Engineer: The target is the bacterial chemotaxis protein CheW: MEPAVLSHFERAPQSPCDSEFLQFLTFVSARELYAIDTLCVREIIEYGQVTSVPMMPDFIRGVINLRGSVVPVIDLQARFSRGATQQGSRTCIVILELVQEGEPQVLGIVVDSVSEVIEIELADIKAAPAIGNRIREDFIRGMVKVRGAFLTVLQIDQVLCVSEIASQLH

The starting minibinder is: RRRRSREEIYEEILEAGEEFFRRLYEKFSGEMGERQRRNFRNFYRFFMKIYGAVAERRIEEEQ

Modelled complex:
């Protein structure tokens, strides 16, 4: 005798993710604090010579040769429509590996500086407010407060999605 | 002055992109193993999609 269950096979699963900690790289772009999952971060290099690609939008800085691999370099500040990052002594390229359309792609993002790697409990990432966001809502995974400062946790795969970039250009 | 057709704008922009990536490949191909060649092909496709969007914007601007 089994009572009728509207959510048969989908009874509330155990909630293992409620206690999960993830590691995030924090960084500065345009005086704002951001965070991305370290699992997609491959390395961080000094900003240096970048080969321009002709006729690209301003947020495509160009390409670099990273040990024989051609890696596109995207200016994150410009991707957020905030003008080009001005190179300073702390300017870095964060090298990421993302899966796009089923294929791994290695990309670099230009940031003003890298701060630290922190652990964030998944439950502490809260929904971004409906208004007041400085970037598109679909670029935001959530907000987290760390030591009195708010960090914007990015949906970095959405920020750097090639089809989304292409659709936004026209 | 004659307006360029949509096809002429597309061809100009995509040919510029293809020429740039051909030269880039020639510059680095001697250092590429199989992984680096696959990586290059993936990023060629990435940039050519962006060149397509650039062409569409240029077509709109020339209307």
């Amino acid at each position: 005798m089994e009572p009728a269950v509207l959510s048969h096979f989908e009874r509330a699963p155990q909630s293992p993710c409620d206690s999960e900690f993830l590691q995030f790289l924090t960084f500065v772009s345009a005086r704002e604090l951001y965070a991305i999952d370290t699992l997609c971060v491959r390395e961080i290099i000094e900003y240096g010579q970048v080969t321009s690609v002709p006729m690209m939008p301003d947020f495509i800085r160009g390409v670099i040769n990273l040990r024989g691999s051609v890696v596109p370099v995207i200016d994150l500040q410009a991707r957020f429509s905030r003008g080009a990052t001005q190179q300073g002594s702390r300017t870095c390229i964060v090298i990421l590996e993302l899966v796009q359309e089923g294929e791994p792609q290695v990309l670099g993002i230009v940031v003003d500086s890298v701060s630290e790697v922190i652990e964030i409990e998944l439950a502490d990432i809260k929904a971004a407010p409906a208004i007041g966001n400085r970037i598109r809502e679909d670029f935001i995974r959530g907000m987290v407060k760390v030591r009195g400062a708010f960090l914007t946790v990015l949906q970095i795969d959405q920020v750097l999605c090639v089809s989304e970039i292409a659709s936004q250009l026209h | 002055r004659r307006r360029r057709s949509r096809e002429e704008i597309y061809e100009e922009i995509l040919e510029a992109g293809e020429e740039f990536f051909r030269r880039l490949y020639e510059k680095f191909s001697g250092e590429m193993g199989e992984r680096q060649r696959r990586n290059f092909r993936n990023f060629y496709r990435f940039f050519m999609k962006i060149y397509g969007a650039v062409a569409e914007r240029r077509i709109e601007e020339e209307q």

Analyst: All structures and binding changes here are computed predictions, not measurements.

Engineer: What does R1->H/F28->Y/E31->Q do to the binder?

Analyst: R1 has no steady contact, while F28 rests against target N65 and E31 grazes it. The variant is predicted to boost binding and becomes the parent. Y28 keeps the packing, and Q31 hydrogen bonds to N65. That amide pairing may explain the gain, though no substitution is isolated.

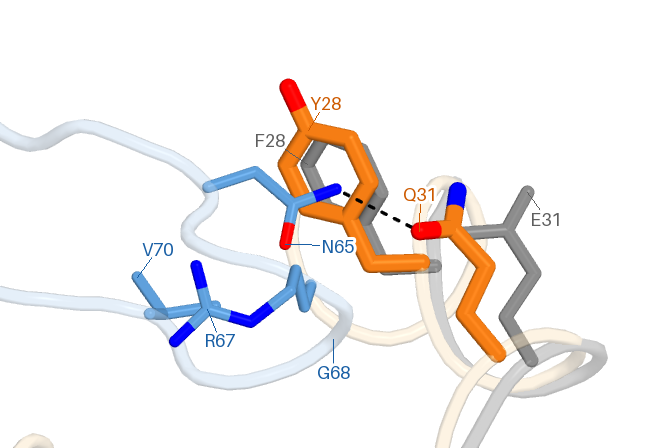
F28->Y/E31->Q near target N65 and V70, with old side chains gray, new ones orange and target residues blue. Here and below, any dashes link polar atoms that lie close in one sampled model; the text counts only contacts that most of the models share.

Engineer: And K49->Q?

Analyst: K49 forms a salt bridge with target E101 and touches V162. Predicted binding holds steady, so the parent stays. Glutamine keeps the V162 contact and hydrogen bonds to E101, suggesting the charge is dispensable.

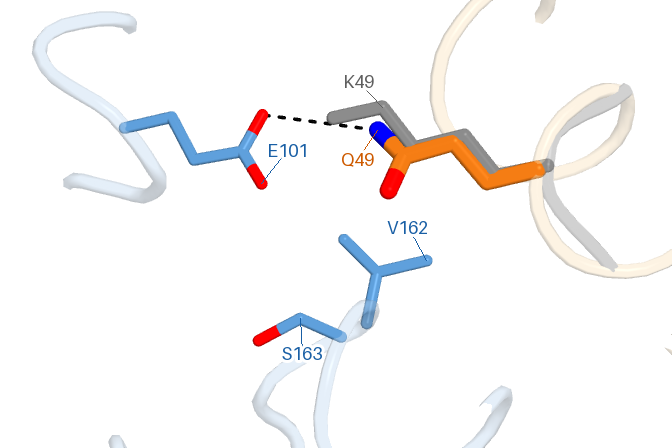
K49->Q beside target E101 and V162.

Engineer: What about A16->Y/Q36->L/A53->T?

Analyst: A16 touches target M55, Q36 lies against target G68 and S69, and A53 meets target A166 and L169. Together, the substitutions are predicted to diminish binding sharply. On the target, Y16 adds P54 and T53 bonds to the A166 backbone, but L36 loses G68. Losing that fit may be costly, though any of the three could contribute.

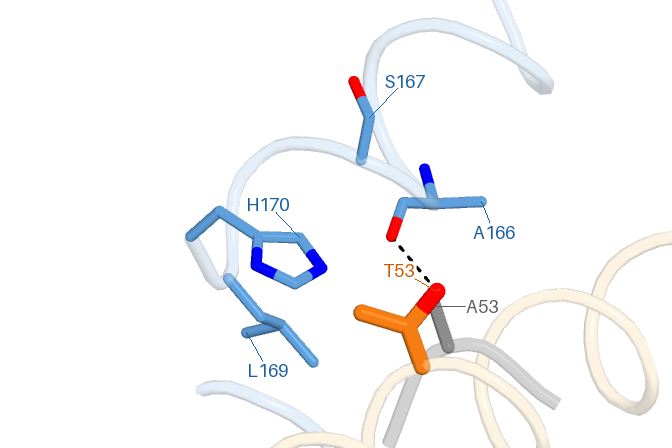
A53->T beside target A166 and L169.

Engineer: How does N39->Y fare?

Analyst: N39 hydrogen bonds to the backbone of target V70. Little change in binding is predicted. Tyrosine instead bonds to target E97 and lies against P104 and V106, perhaps an even trade.

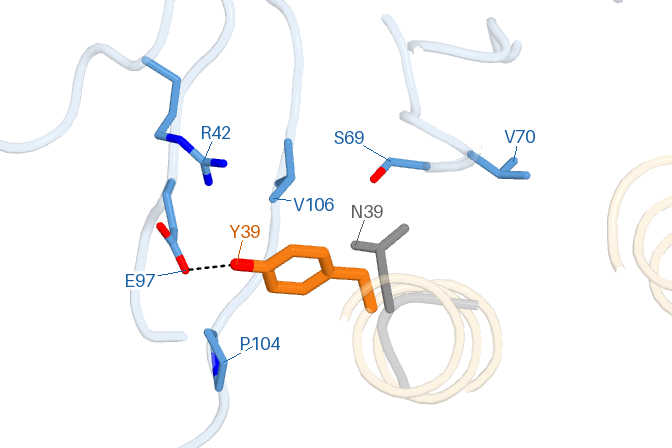
N39->Y among target V70, E97, P104 and V106.

Engineer: What happens with I13->V?

Analyst: I13 leans on target M55. Modelled binding stays level. Valine still reaches M55, so the extra carbon seems unnecessary.

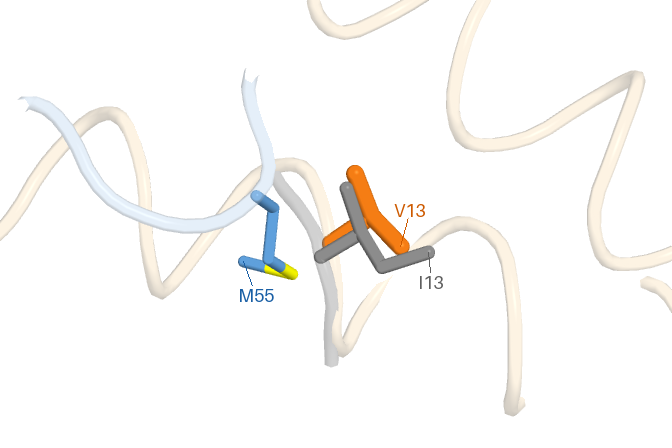
I13->V next to target M55.

Engineer: And F40->Y/N42->E/F47->R?

Analyst: F40 touches target V70, N42 hydrogen bonds with target P104 and Q105, and F47 nestles among target V53, M56, I60, V63 and P72. This variant is predicted to diminish binding. Y40 retains its contact, but E42 sits near the like charge of target E103, and R47 only brushes M56. Repulsion and a charge at a greasy patch are both plausible causes.

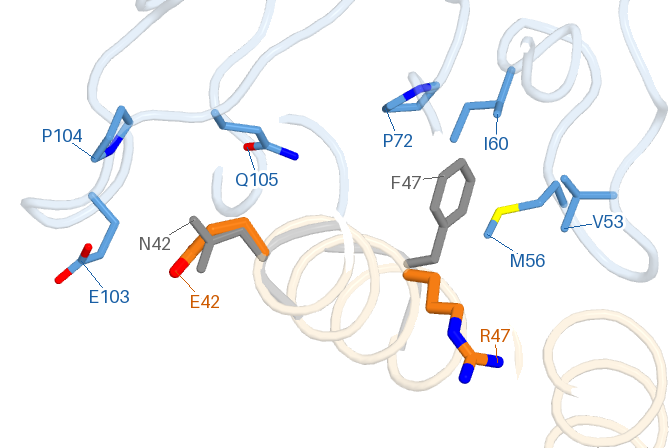
N42->E/F47->R with target V53, M56, E103 and P104.

Engineer: Does R35->H matter?

Analyst: R35 only skims target E97. The prediction is essentially unchanged. Histidine just grazes target S69, so this position seems peripheral.

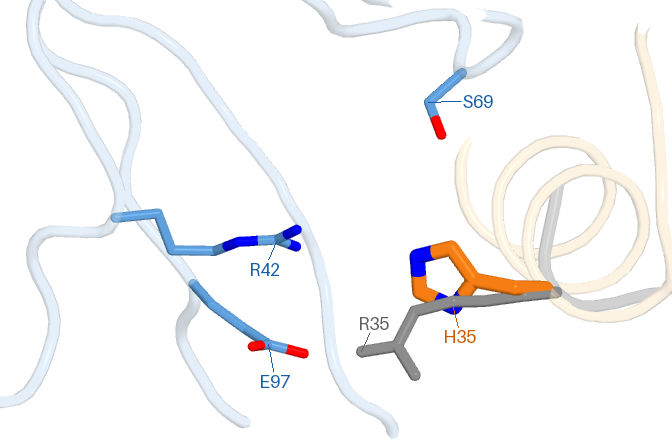
R35->H near target S69 and E97.

Engineer: What of L24->F/F46->Q/F47->L?

Analyst: L24 touches target V63 and V70, F46 spans target P72, Q105, L107 and V162, and F47 occupies its hydrophobic patch. Predicted binding is about the same. F24 keeps both partners, while Q46 retains only V162, and L47 only target V53 and M56. The contacts don't explain why those losses are tolerated.

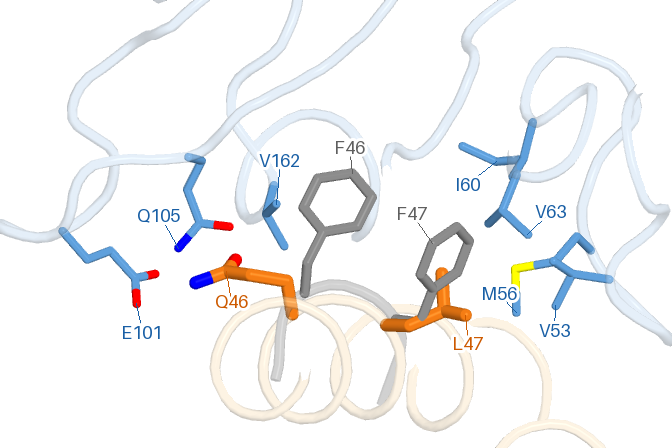
F46->Q/F47->L with target V53, M56 and V162.

Engineer: And A53->T alone?

Analyst: A53 sits against target A166 and L169. No real shift in binding is predicted. Threonine keeps both and adds a hydrogen bond to the A166 backbone. The earlier triple's drop therefore probably involves A16->Y or Q36->L.

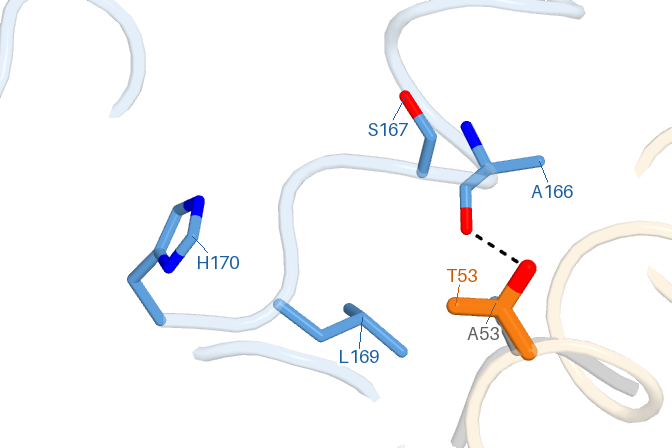
A53->T against target A166 and L169.

Engineer: What does Q36->T do?

Analyst: Q36 lies along target G68 and S69. This substitution alone is predicted to diminish binding greatly. Threonine hardly reaches either, and binder Q31 loses its bond to target N65. A short, branched side chain may fit this turn poorly and unsettle its neighbours.

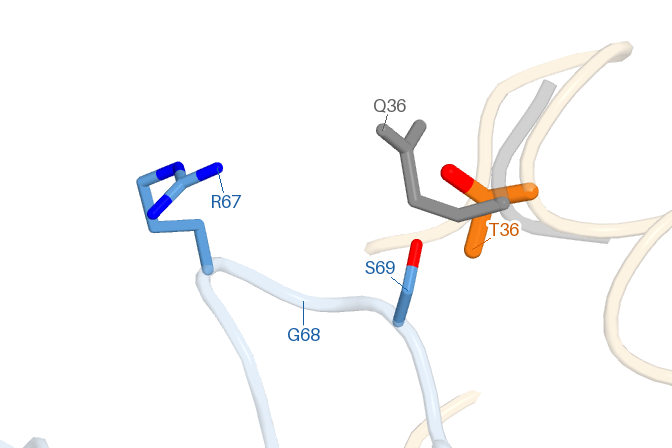
Q36->T beside target G68 and S69.

Engineer: How about F47->M?

Analyst: F47 contacts target V53, M56, I60, V63 and P72. Methionine is predicted to boost binding, and this variant becomes the parent. M47 keeps just V53 and M56. Elsewhere, binder Q31 gains a bond to the target G68 backbone, binder R38 meets target P104, and binder N39 switches its bond from target V70 to S69. A flexible hydrophobic chain may let the helices settle better.

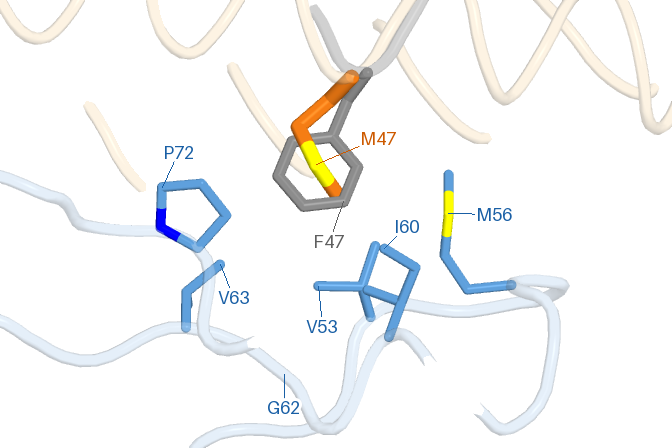
F47->M among target V53, M56, I60 and V63.

Engineer: And R3->K/K49->Q/R57->M?

Analyst: R3 has no stable partner, K49 pairs with target E101 and touches V162, and R57 skims target L169 and H170. Predicted binding barely moves. Q49 keeps only V162, while M57 rests on L169. The salt bridge again looks optional.

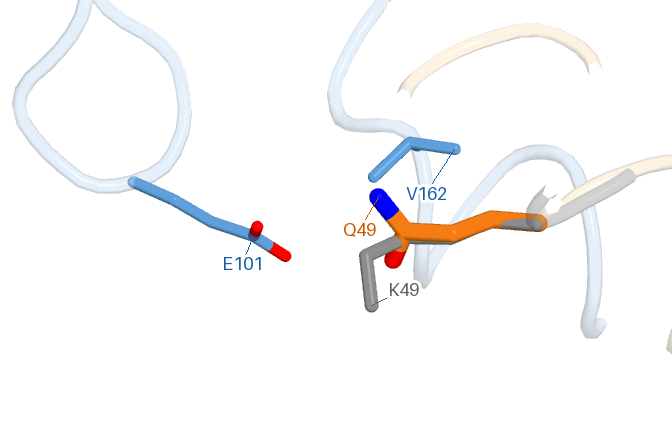
K49->Q near target E101 and V162.

Engineer: What about R57->M by itself?

Analyst: R57 makes only glancing contact with target L169 and H170. Binding is expected to stay the same. Methionine merely brushes L169, so there is probably little to gain or lose.

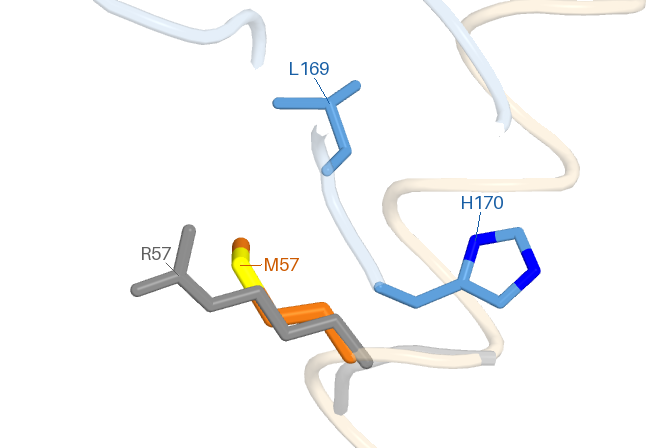
R57->M near target L169 and H170.

Engineer: How does Y28->F/M32->Q/R35->Y compare?

Analyst: Y28 rests on target N65 and V70, M32 grazes target G68 and V70, and R35 has no steady contact in this parent. The combination is predicted to diminish binding. F28 keeps its partners, Q32 has none, and Y35 only skims the surface. Binder Q31 loses its N65 bond and binder Q36 its packing, which may explain the decline without singling out one substitution.

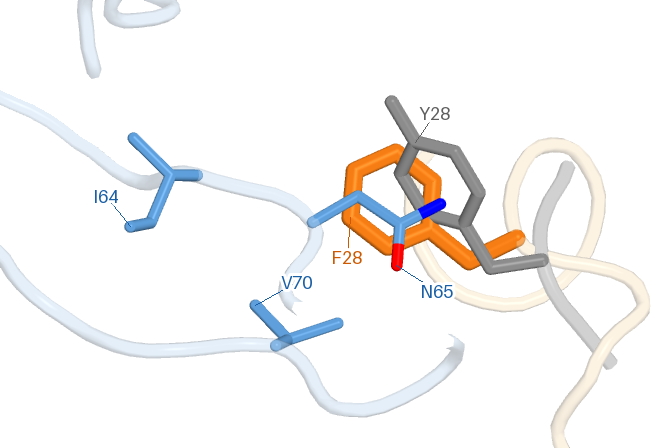
Y28->F beside target N65 and V70.

Engineer: And R57->F?

Analyst: R57 sits at the fringe of target L169 and H170. Modelled binding is much the same. The ring scarcely reaches L169, apparently too little contact for its hydrophobicity to help.

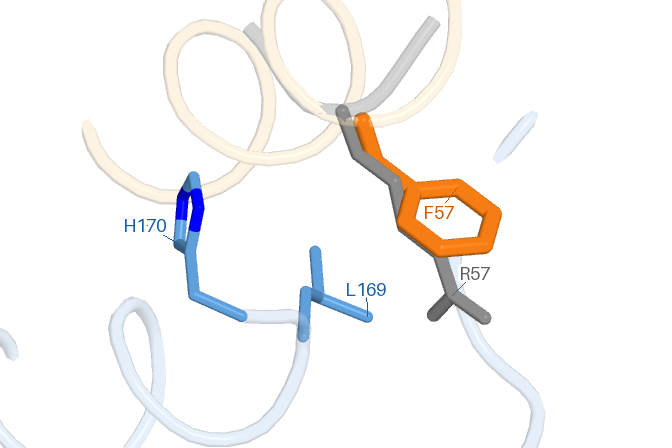
R57->F near target L169 and H170.

Engineer: What happens with Q36->F?

Analyst: Q36 still rests against target G68 and S69. Phenylalanine is predicted to diminish binding steeply. It only grazes G68, and binder Q31 loses its bonds to target N65 and G68. Taken with leucine and threonine, this suggests the site needs glutamine's slender, polar reach.

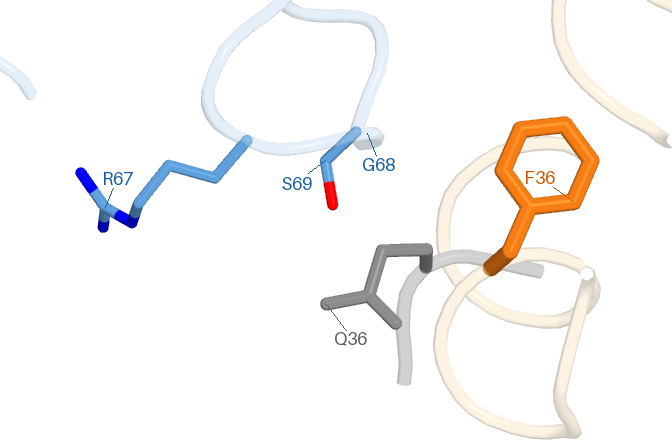
Q36->F beside target G68 and S69.

Engineer: And F40->Y/F43->W/E60->Q?

Analyst: F40 touches target V70, F43 covers target V63, V70 and P72, and E60 brushes target H170. These substitutions are predicted to diminish binding. Y40 holds V70, W43 keeps only P72, and Q60 has no steady contact. Tryptophan may be too bulky, but both variants containing F40->Y decline, so its hydroxyl is also suspect.

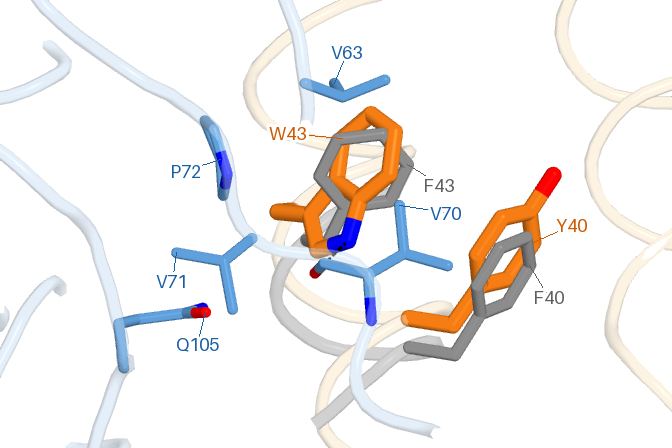
F40->Y/F43->W with target V63, V70 and P72.

Engineer: Which design comes out best overall?

Analyst: The one carrying R1->H/F28->Y/E31->Q/F47->M, which together are predicted to boost binding greatly over the start, with a confidently modelled interface.

Its sequence is: HRRRSREEIYEEILEAGEEFFRRLYEKYSGQMGERQRRNFRNFYRFMMKIYGAVAERRIEEEQ

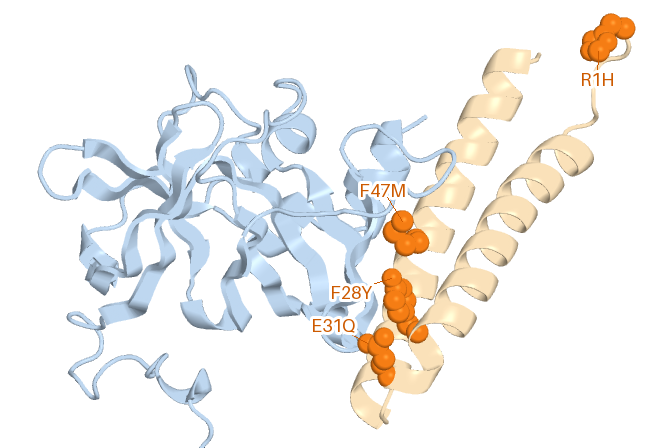
The final complex, with CheW pale blue, the binder pale orange and side chains that differ from the start as orange spheres.

Engineer: So what does CheW want from a binder?

Analyst: The predictions favor a hydrophobic face with a closely fitted polar edge. Binder I13, F20, M47, I50 and Y51 cover the target loop around V53 to M56, with Y51 also bonding to the target P54 backbone. Binder L24, F40, F43 and F46 cover the target strands bearing V63, V70 and P72. At binder position 47, flexible, nonpolar methionine is preferred to phenylalanine.

At the polar edge, they favor binder Q31 bonding to target N65 and G68, with binder Y28 alongside, and especially binder Q36 against target G68 and S69. Binder positions 13, 35, 39, 49, 53 and 57 tolerate the single substitutions tried, without predicted gain, so an added contact need not help.

The clearest thing to avoid is replacing Q36. Less certainly, because the evidence comes from combined substitutions, the predictions disfavor a charge at binder position 47, an acid at 42 near target E103, and larger rings at binder positions 40 and 43.